# Side-chain changes in a minibinder against a UPF0339 protein

The target was the UPF0339 protein of Neptunitalea chrysea, or possibly one domain of it.

Target sequence: MNLVSLREKHLIMFKIDKTIDRVYFTLNAEHGKILLTSIPFTNEEDALLASNSCSEIIKKKSGIERKTSSNGKFHFIVKNTDGTILAQSEEYTSEAGMQNNIEAIRKLASK

Starting binder sequence: MSDEEFERFLNDLEEKAALWVQMLPPDAPDEEALAFGRHIGRQYGMSEEEAELFARVVLRKLRQ

Predicted starting complex, target first:
Amino acid sequence: MNLVSLREKHLIMFKIDKTIDRVYFTLNAEHGKILLTSIPFTNEEDALLASNSCSEIIKKKSGIERKTSSNGKFHFIVKNTDGTILAQSEEYTSEAGMQNNIEAIRKLASK
Amino acid sequence: MSDEEFERFLNDLEEKAALWVQMLPPDAPDEEALAFGRHIGRQYGMSEEEAELFARVVLRKLRQ
Repeated sequence: MNLVSLREKHLIMFKIDKTIDRVYFTLNAEHGKILLTSIPFTNEEDALLASNSCSEIIKKKSGIERKTSSNGKFHFIVKNTDGTILAQSEEYTSEAGMQNNIEAIRKLASK
Repeated sequence: MSDEEFERFLNDLEEKAALWVQMLPPDAPDEEALAFGRHIGRQYGMSEEEAELFARVVLRKLRQ
């Protein structure tokens, strides 16, 4: 598999969003729900490589950290192997809703 | 917009900013924090003016 093929497969799951000075990878649901957004990157190549790493982490279950927010809602983060944050979800009103979305995202990453 | 609707809007901005500010290094330059805040605001479907306000709230929280 060459870089072009990997890039195309990768774009199916995450989109690359650019601002003037920063690049992000994101995954959104149809109704404006932020499933995941990344930390900022300085260039598209780094964002693409990191998004591939994000997919791999999600598939392995090793780097998803489930959290309760200070307002009693739930969210999760995807962490790099060194423990630094890579991406964060939006808040969910129930743990079950959060878990359903984690599983849905995991299925997308495994295709 | 009623006073109650505006208060809910501001509270919503504060909660969202508290959630997302943790994605930034504490010493991020102002411009980086503002750009990130505008990006997140756009993902929420905020208008350009609302996203700018949200970005300023994010920056304020980062500097607290």

All structures and outcomes below are model predictions, and none was tested experimentally.

## 1. E32→W

Binder E32, in helix 2, formed a salt bridge with target loop residue R22. The model rated the tryptophan variant less likely to bind. W32 lay against target R22 and P40, but this contact probably could not replace the lost charge pairing.

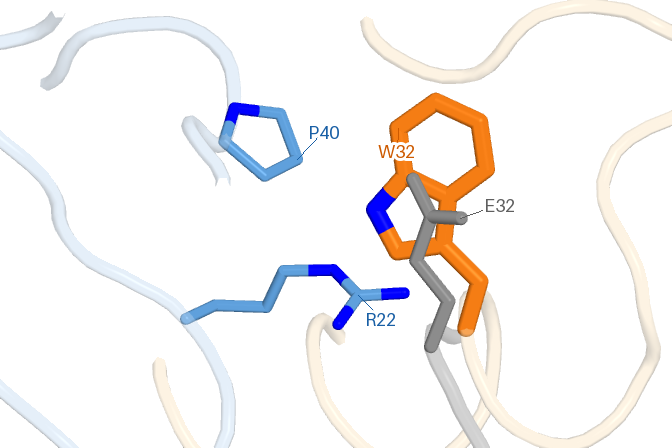
E32→W beside target R22 and P40, with the old side chain gray, the new one orange and target residues blue. Each close-up shows one of several predicted models, with close polar atoms joined by dashes; the discussion ignores those that don't recur across predictions.

## 2. M23→H

Binder M23, in helix 1, rested against target S38, I39, I85, A87 and Q88. With histidine, binding was predicted to be far less likely. No reliable complex emerged, suggesting that a rigid, polar ring suited this largely nonpolar pocket poorly.

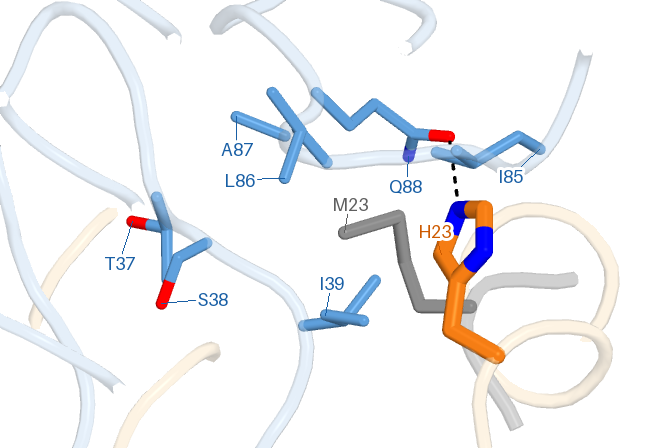
M23→H among target S38, I39, I85 and Q88.

## 3. H39→Q/Y44→F/L53→A

In helix 2, binder H39 contacted target D17 and Y24, while Y44 touched target I34 and hydrogen-bonded to E90. Binder L53, in helix 3, had no consistent target contact. By the model, this variant was far less likely to bind. It could not be placed with confidence, and the effects of losing the histidine ring, the tyrosine hydroxyl and the leucine's bulk were inseparable.

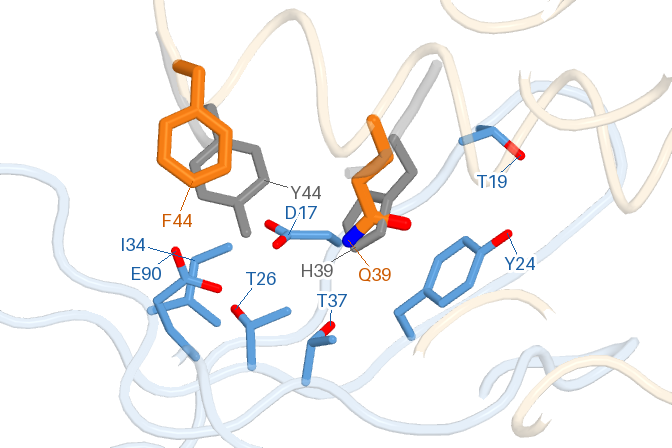
H39→Q/Y44→F near target D17, Y24, I34 and E90, with the variant laid onto the earlier pose.

## 4. M23→R

Arginine replaced the binder methionine beside target I39 and I85. The predicted likelihood of binding fell sharply. No dependable arrangement was found, plausibly because burying a charge between isoleucines is costly.

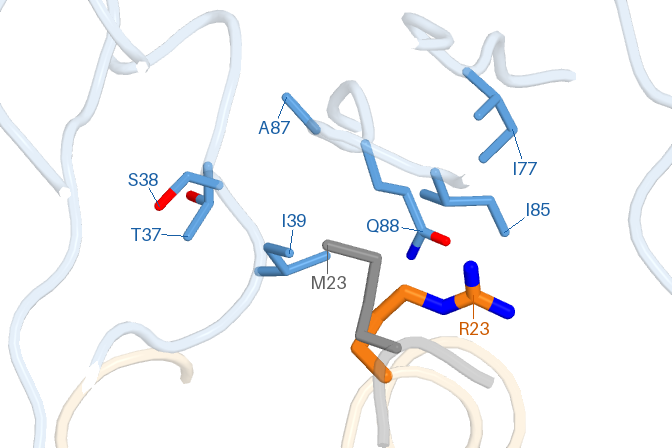
M23→R among target I39, I77, I85 and Q88.

## 5. M23→L

The same binder methionine, next to target I39, I85 and Q88, became leucine. The model judged this variant more likely to bind, and it became the incumbent. L23 touched target T37, I85 and Q88. Contact was less extensive, so the benefit may have come from a less flexible nonpolar side chain that favors helices.

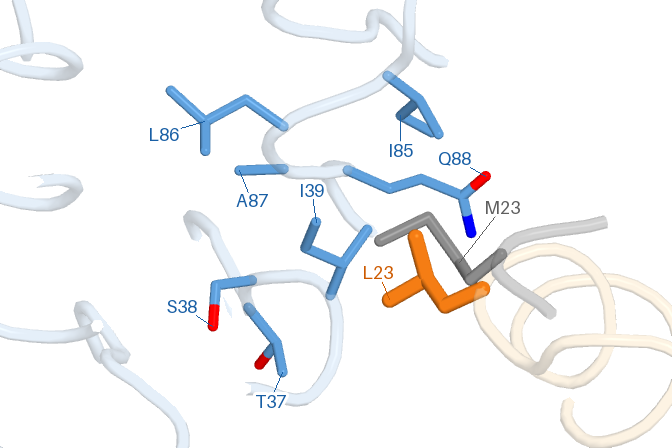
M23→L among target T37, I39, I85 and Q88.

## 6. L23→G

Binder L23, seated against target T37, I85 and Q88, was reduced to glycine. Binding became far less likely in the model. The complex was no longer well defined; glycine presumably emptied the pocket and may have loosened helix 1.

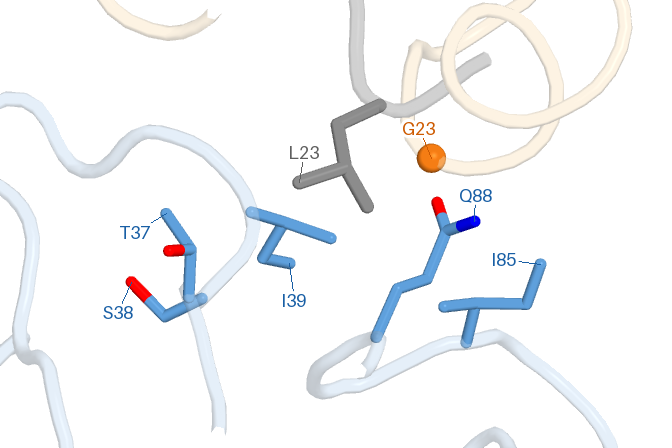
L23→G beside target T37, I85 and Q88.

## 7. Y44→R

In the incumbent, binder Y44 leaned on target I34. The arginine variant was predicted to be about as likely to bind and was not kept. R44 hydrogen-bonded to target T37 and paired with E90, but binder E15 lost its salt bridge to target K73. Gains and losses may have cancelled.

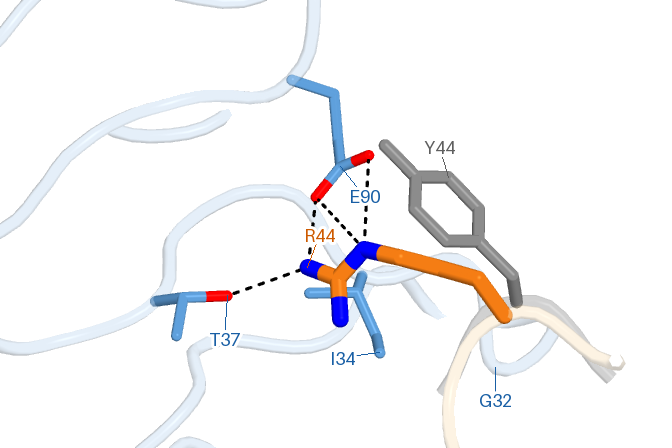
Y44→R near target I34, T37 and E90.

## 8. L19→N/E31→S

Binder L19, in helix 1, contacted target H75, Q88, E90 and E91, with a backbone hydrogen bond to Q88. Binder E31, in helix 2, made no persistent contact. Together the changes made binding more likely, by the model, and both were carried forward.

N19 hydrogen-bonded to target S69 and still touched H75, while S31 stayed clear. Binder E15 now reached target S70 and N71, and K16 met target E91. An amide plausibly suited this polar patch, although neither change was tried alone.

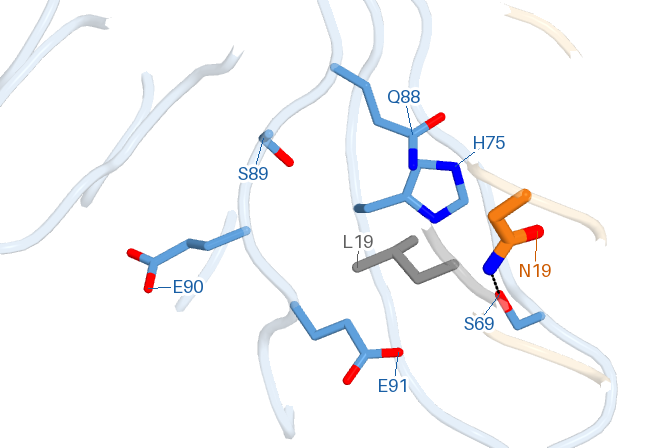
L19→N near target S69, H75, Q88 and E91.

## 9. E32→V/V57→A

Binder E32 was salt-bridged to target R22, whereas V57, in helix 3, had no regular target contact. The model found this variant far less likely to bind. V32 still touched R22 but could not pair with its charge, and A57 remained off the interface. Lost charge, weaker packing within the binder, or both could have been responsible.

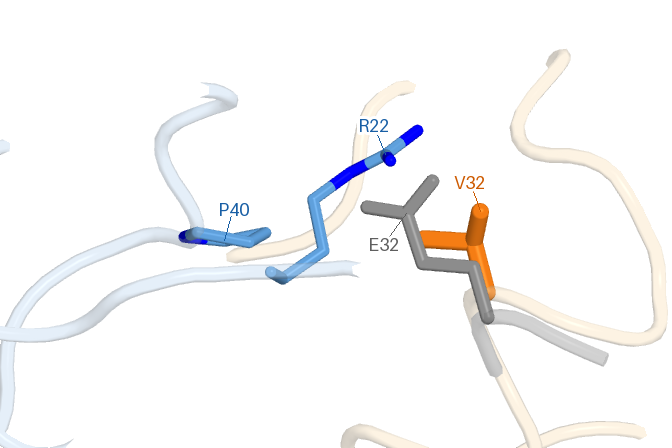
E32→V beside target R22 and P40.

## 10. E15→D/A35→G

Binder E15, in helix 1, hydrogen-bonded to target S70 and touched N71; A35, in helix 2, only grazed target T19. The pair lowered the predicted likelihood of binding. Both new residues made only glancing contact, and the binder lost the links from K16 to target E91 and from N19 to target S69. The shorter acid may have unsettled helix 1, though this variant could not separate the changes.

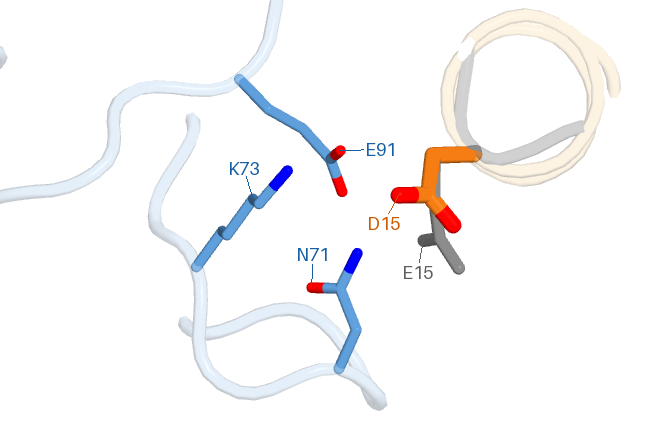
E15→D near target N71, K73 and E91, with the old binder laid onto the new pose.

## 11. A35→G

Binder A35, which brushed target T19, was changed on its own. The modelled likelihood of binding was essentially unchanged, and the incumbent stayed. G35 made no lasting contact. The methyl group appeared dispensable, pointing to E15→D as the main liability in variant 10.

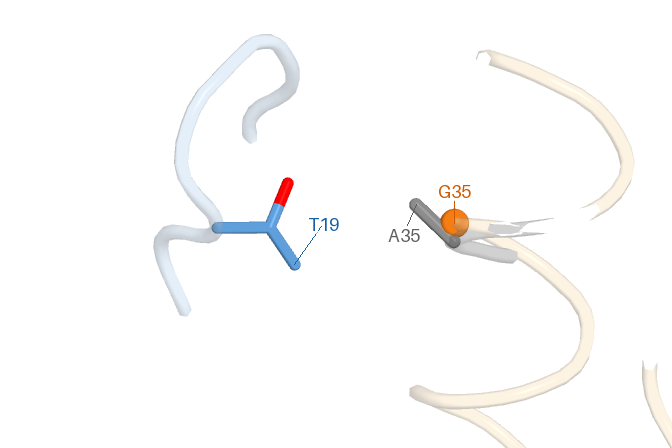
A35→G beside target T19.

## 12. Q43→E

Binder Q43, in helix 2, touched target I34 and hydrogen-bonded to T37. Glutamate left the binder less likely to bind, according to the model. E43 kept both interactions but brought a negative charge close to target D17, and binder H39 lost its packing against that aspartate. Repulsion was the probable cause.

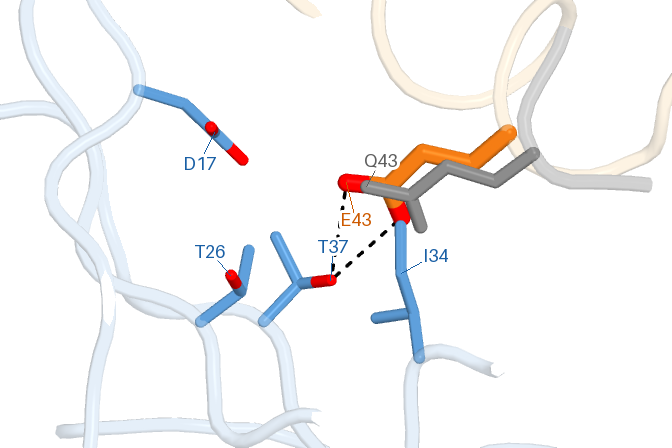
Q43→E near target D17, I34 and T37.

## 13. E15→G/K16→R/H39→F

Binder E15 engaged target S70 and N71, and K16 formed a salt bridge with target E91 while lying near K73. Binder H39 hydrogen-bonded to target D17 and touched T19 and Y24. This variant was predicted to be more likely to bind and became the incumbent.

G15 only skimmed target S70, R16 kept the salt bridge, and F39 lay against target D17 and Y24. Binder E32 gained hydrogen bonds to the backbone of target I20 and D21. Better aromatic packing may have helped, but no single change could yet be credited.

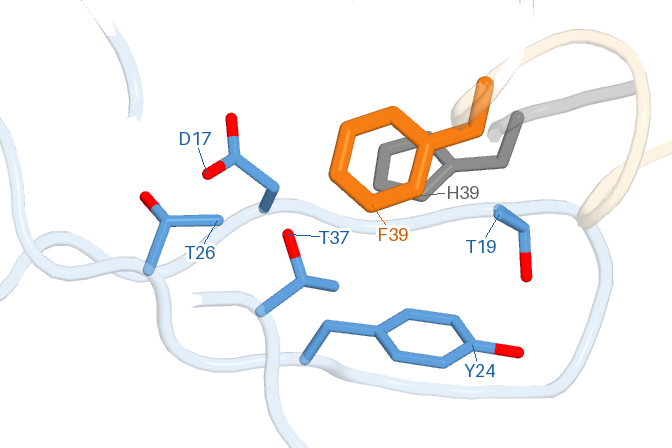
H39→F near target D17, T19 and Y24.

## 14. E32→Q

Binder E32 now hydrogen-bonded to target T19 and the backbone of I20 and D21, and touched R22. With glutamine, the model considered binding less likely. Q32 hydrogen-bonded to R22 but gave up the other bonds to that loop. As with tryptophan and valine, the result was consistent with a preference for an acid here.

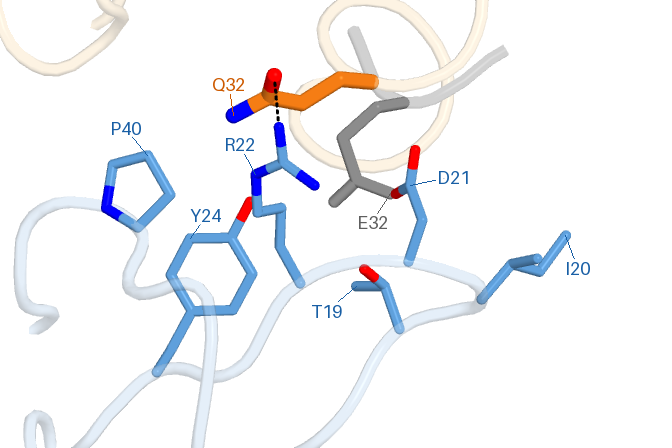
E32→Q beside target T19, I20, D21 and R22.

## 15. F39→H

Binder F39, resting on target D17 and Y24, was returned to histidine. The reversion was far less likely to bind, by the model. H39 touched target T19 and Y24, while binder E32 lost its bonds to target T19 and I20 but regained the R22 salt bridge. This supported phenylalanine as a major contributor to variant 13, perhaps because a larger, nonpolar ring sat better against Y24.

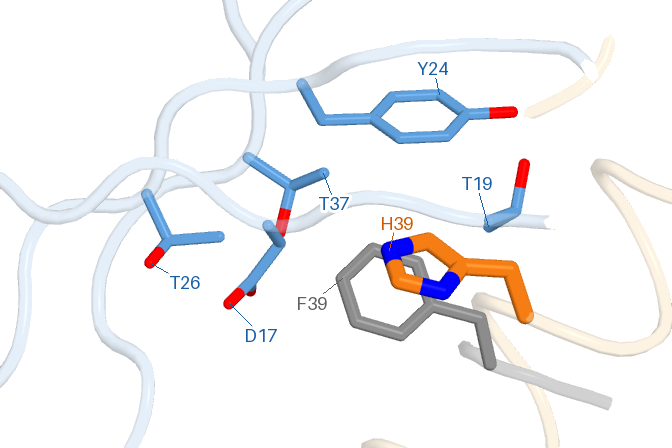
F39→H near target D17, T19 and Y24.

## 16. D12→F/L23→R

In helix 1, binder D12 hydrogen-bonded to target N71, and L23 nestled against target I39, I85 and Q88. Predicted binding became far less likely. The model could not settle on a complex. Arginine at position 23 had done the same in variant 4 and was probably sufficient, leaving the effect of F12 unknown.

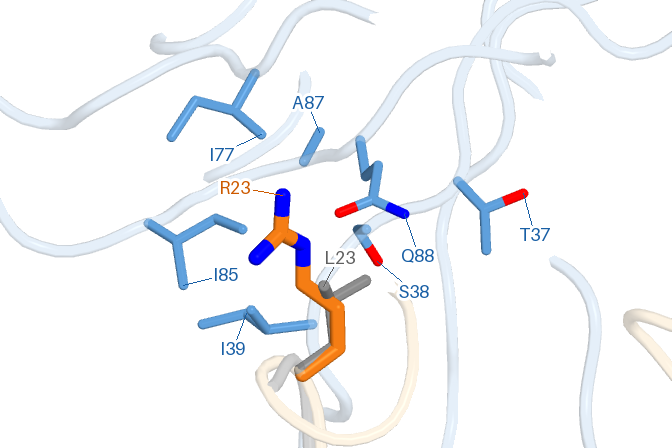
L23→R among target I39, I85 and Q88, with the variant laid onto the earlier pose.

## 17. P25→L

Binder P25, in the loop after helix 1, lay against target P40. The leucine variant was less likely to bind in the model's assessment. L25 made no stable contact, and the hydrogen bonds from binder D12 to target N71 and from E32 to target I20 disappeared. Proline's rigidity may have held the loop in position.

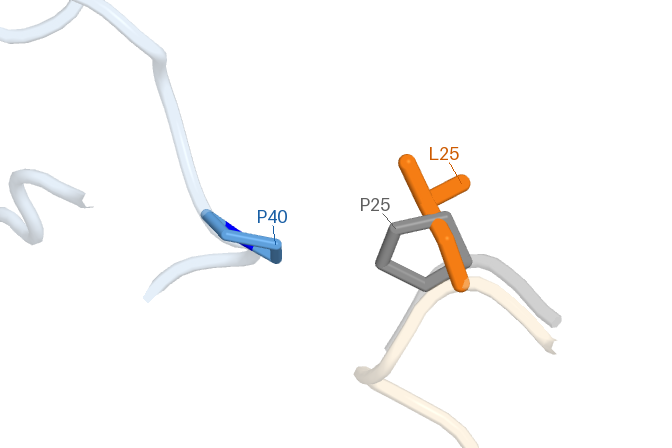
P25→L beside target P40.

## 18. L23→I

Binder L23, in contact with target I39, I85 and Q88, was exchanged for its isomer. The model saw about the same likelihood of binding, so leucine was retained. I23 reached the same residues, suggesting that size and nonpolar character mattered more than branching.

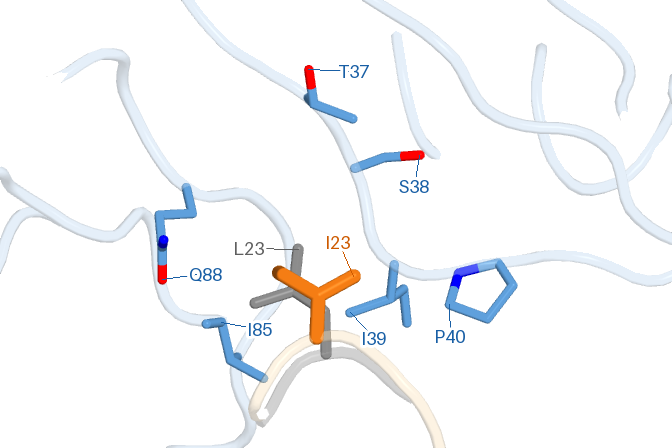
L23→I among target I39, I85 and Q88.

## 19. G15→A

Binder G15 made only faint contact with target S70. Alanine made binding more likely, by the model, and was kept. A15 touched target N71, while binder R16 lost some packing against target E91 but kept the salt bridge. The methyl group probably added a snug contact and steadied helix 1.

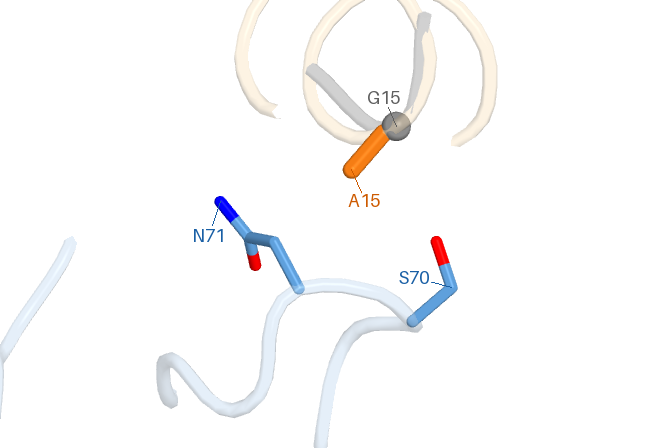
G15→A beside target S70 and N71.

## Final design and target preferences

Variant 19 was the best overall, carrying E15→A/K16→R/L19→N/M23→L/E31→S/H39→F. It had a confidently modelled interface and was predicted to be far more likely to bind than the starting design.

Final binder sequence: MSDEEFERFLNDLEARAANWVQLLPPDAPDSEALAFGRFIGRQYGMSEEEAELFARVVLRKLRQ

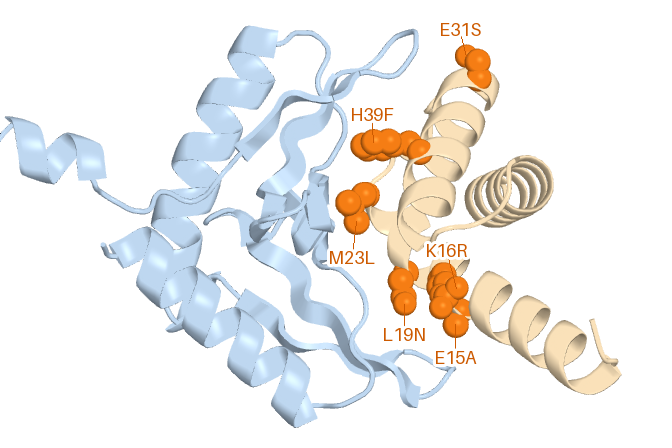
The final complex, with the target pale blue, the binder pale orange and side chains that differ from the start as orange spheres.

The predictions favored a medium-sized nonpolar residue, leucine or isoleucine, at binder position 23, against target I39, I85 and Q88. They also favored phenylalanine at 39 against target Y24, glutamate at 32 by the R22 loop, proline at 25 against P40, and neutral glutamine at 43 by T37. Alanine suited position 15, beside target N71.

Binder N19 and R16 bonded to target S69 and E91, respectively, but neither change was isolated. Binder W20, F36 and I40 contacted the target's strands and were never varied. Position 35 tolerated glycine, and 44 tolerated arginine.

The predictions argued against histidine, arginine or glycine at binder position 23, histidine at 39, leucine at 25, removing the acid at 32, adding one near target D17 and, less certainly, aspartate at 15.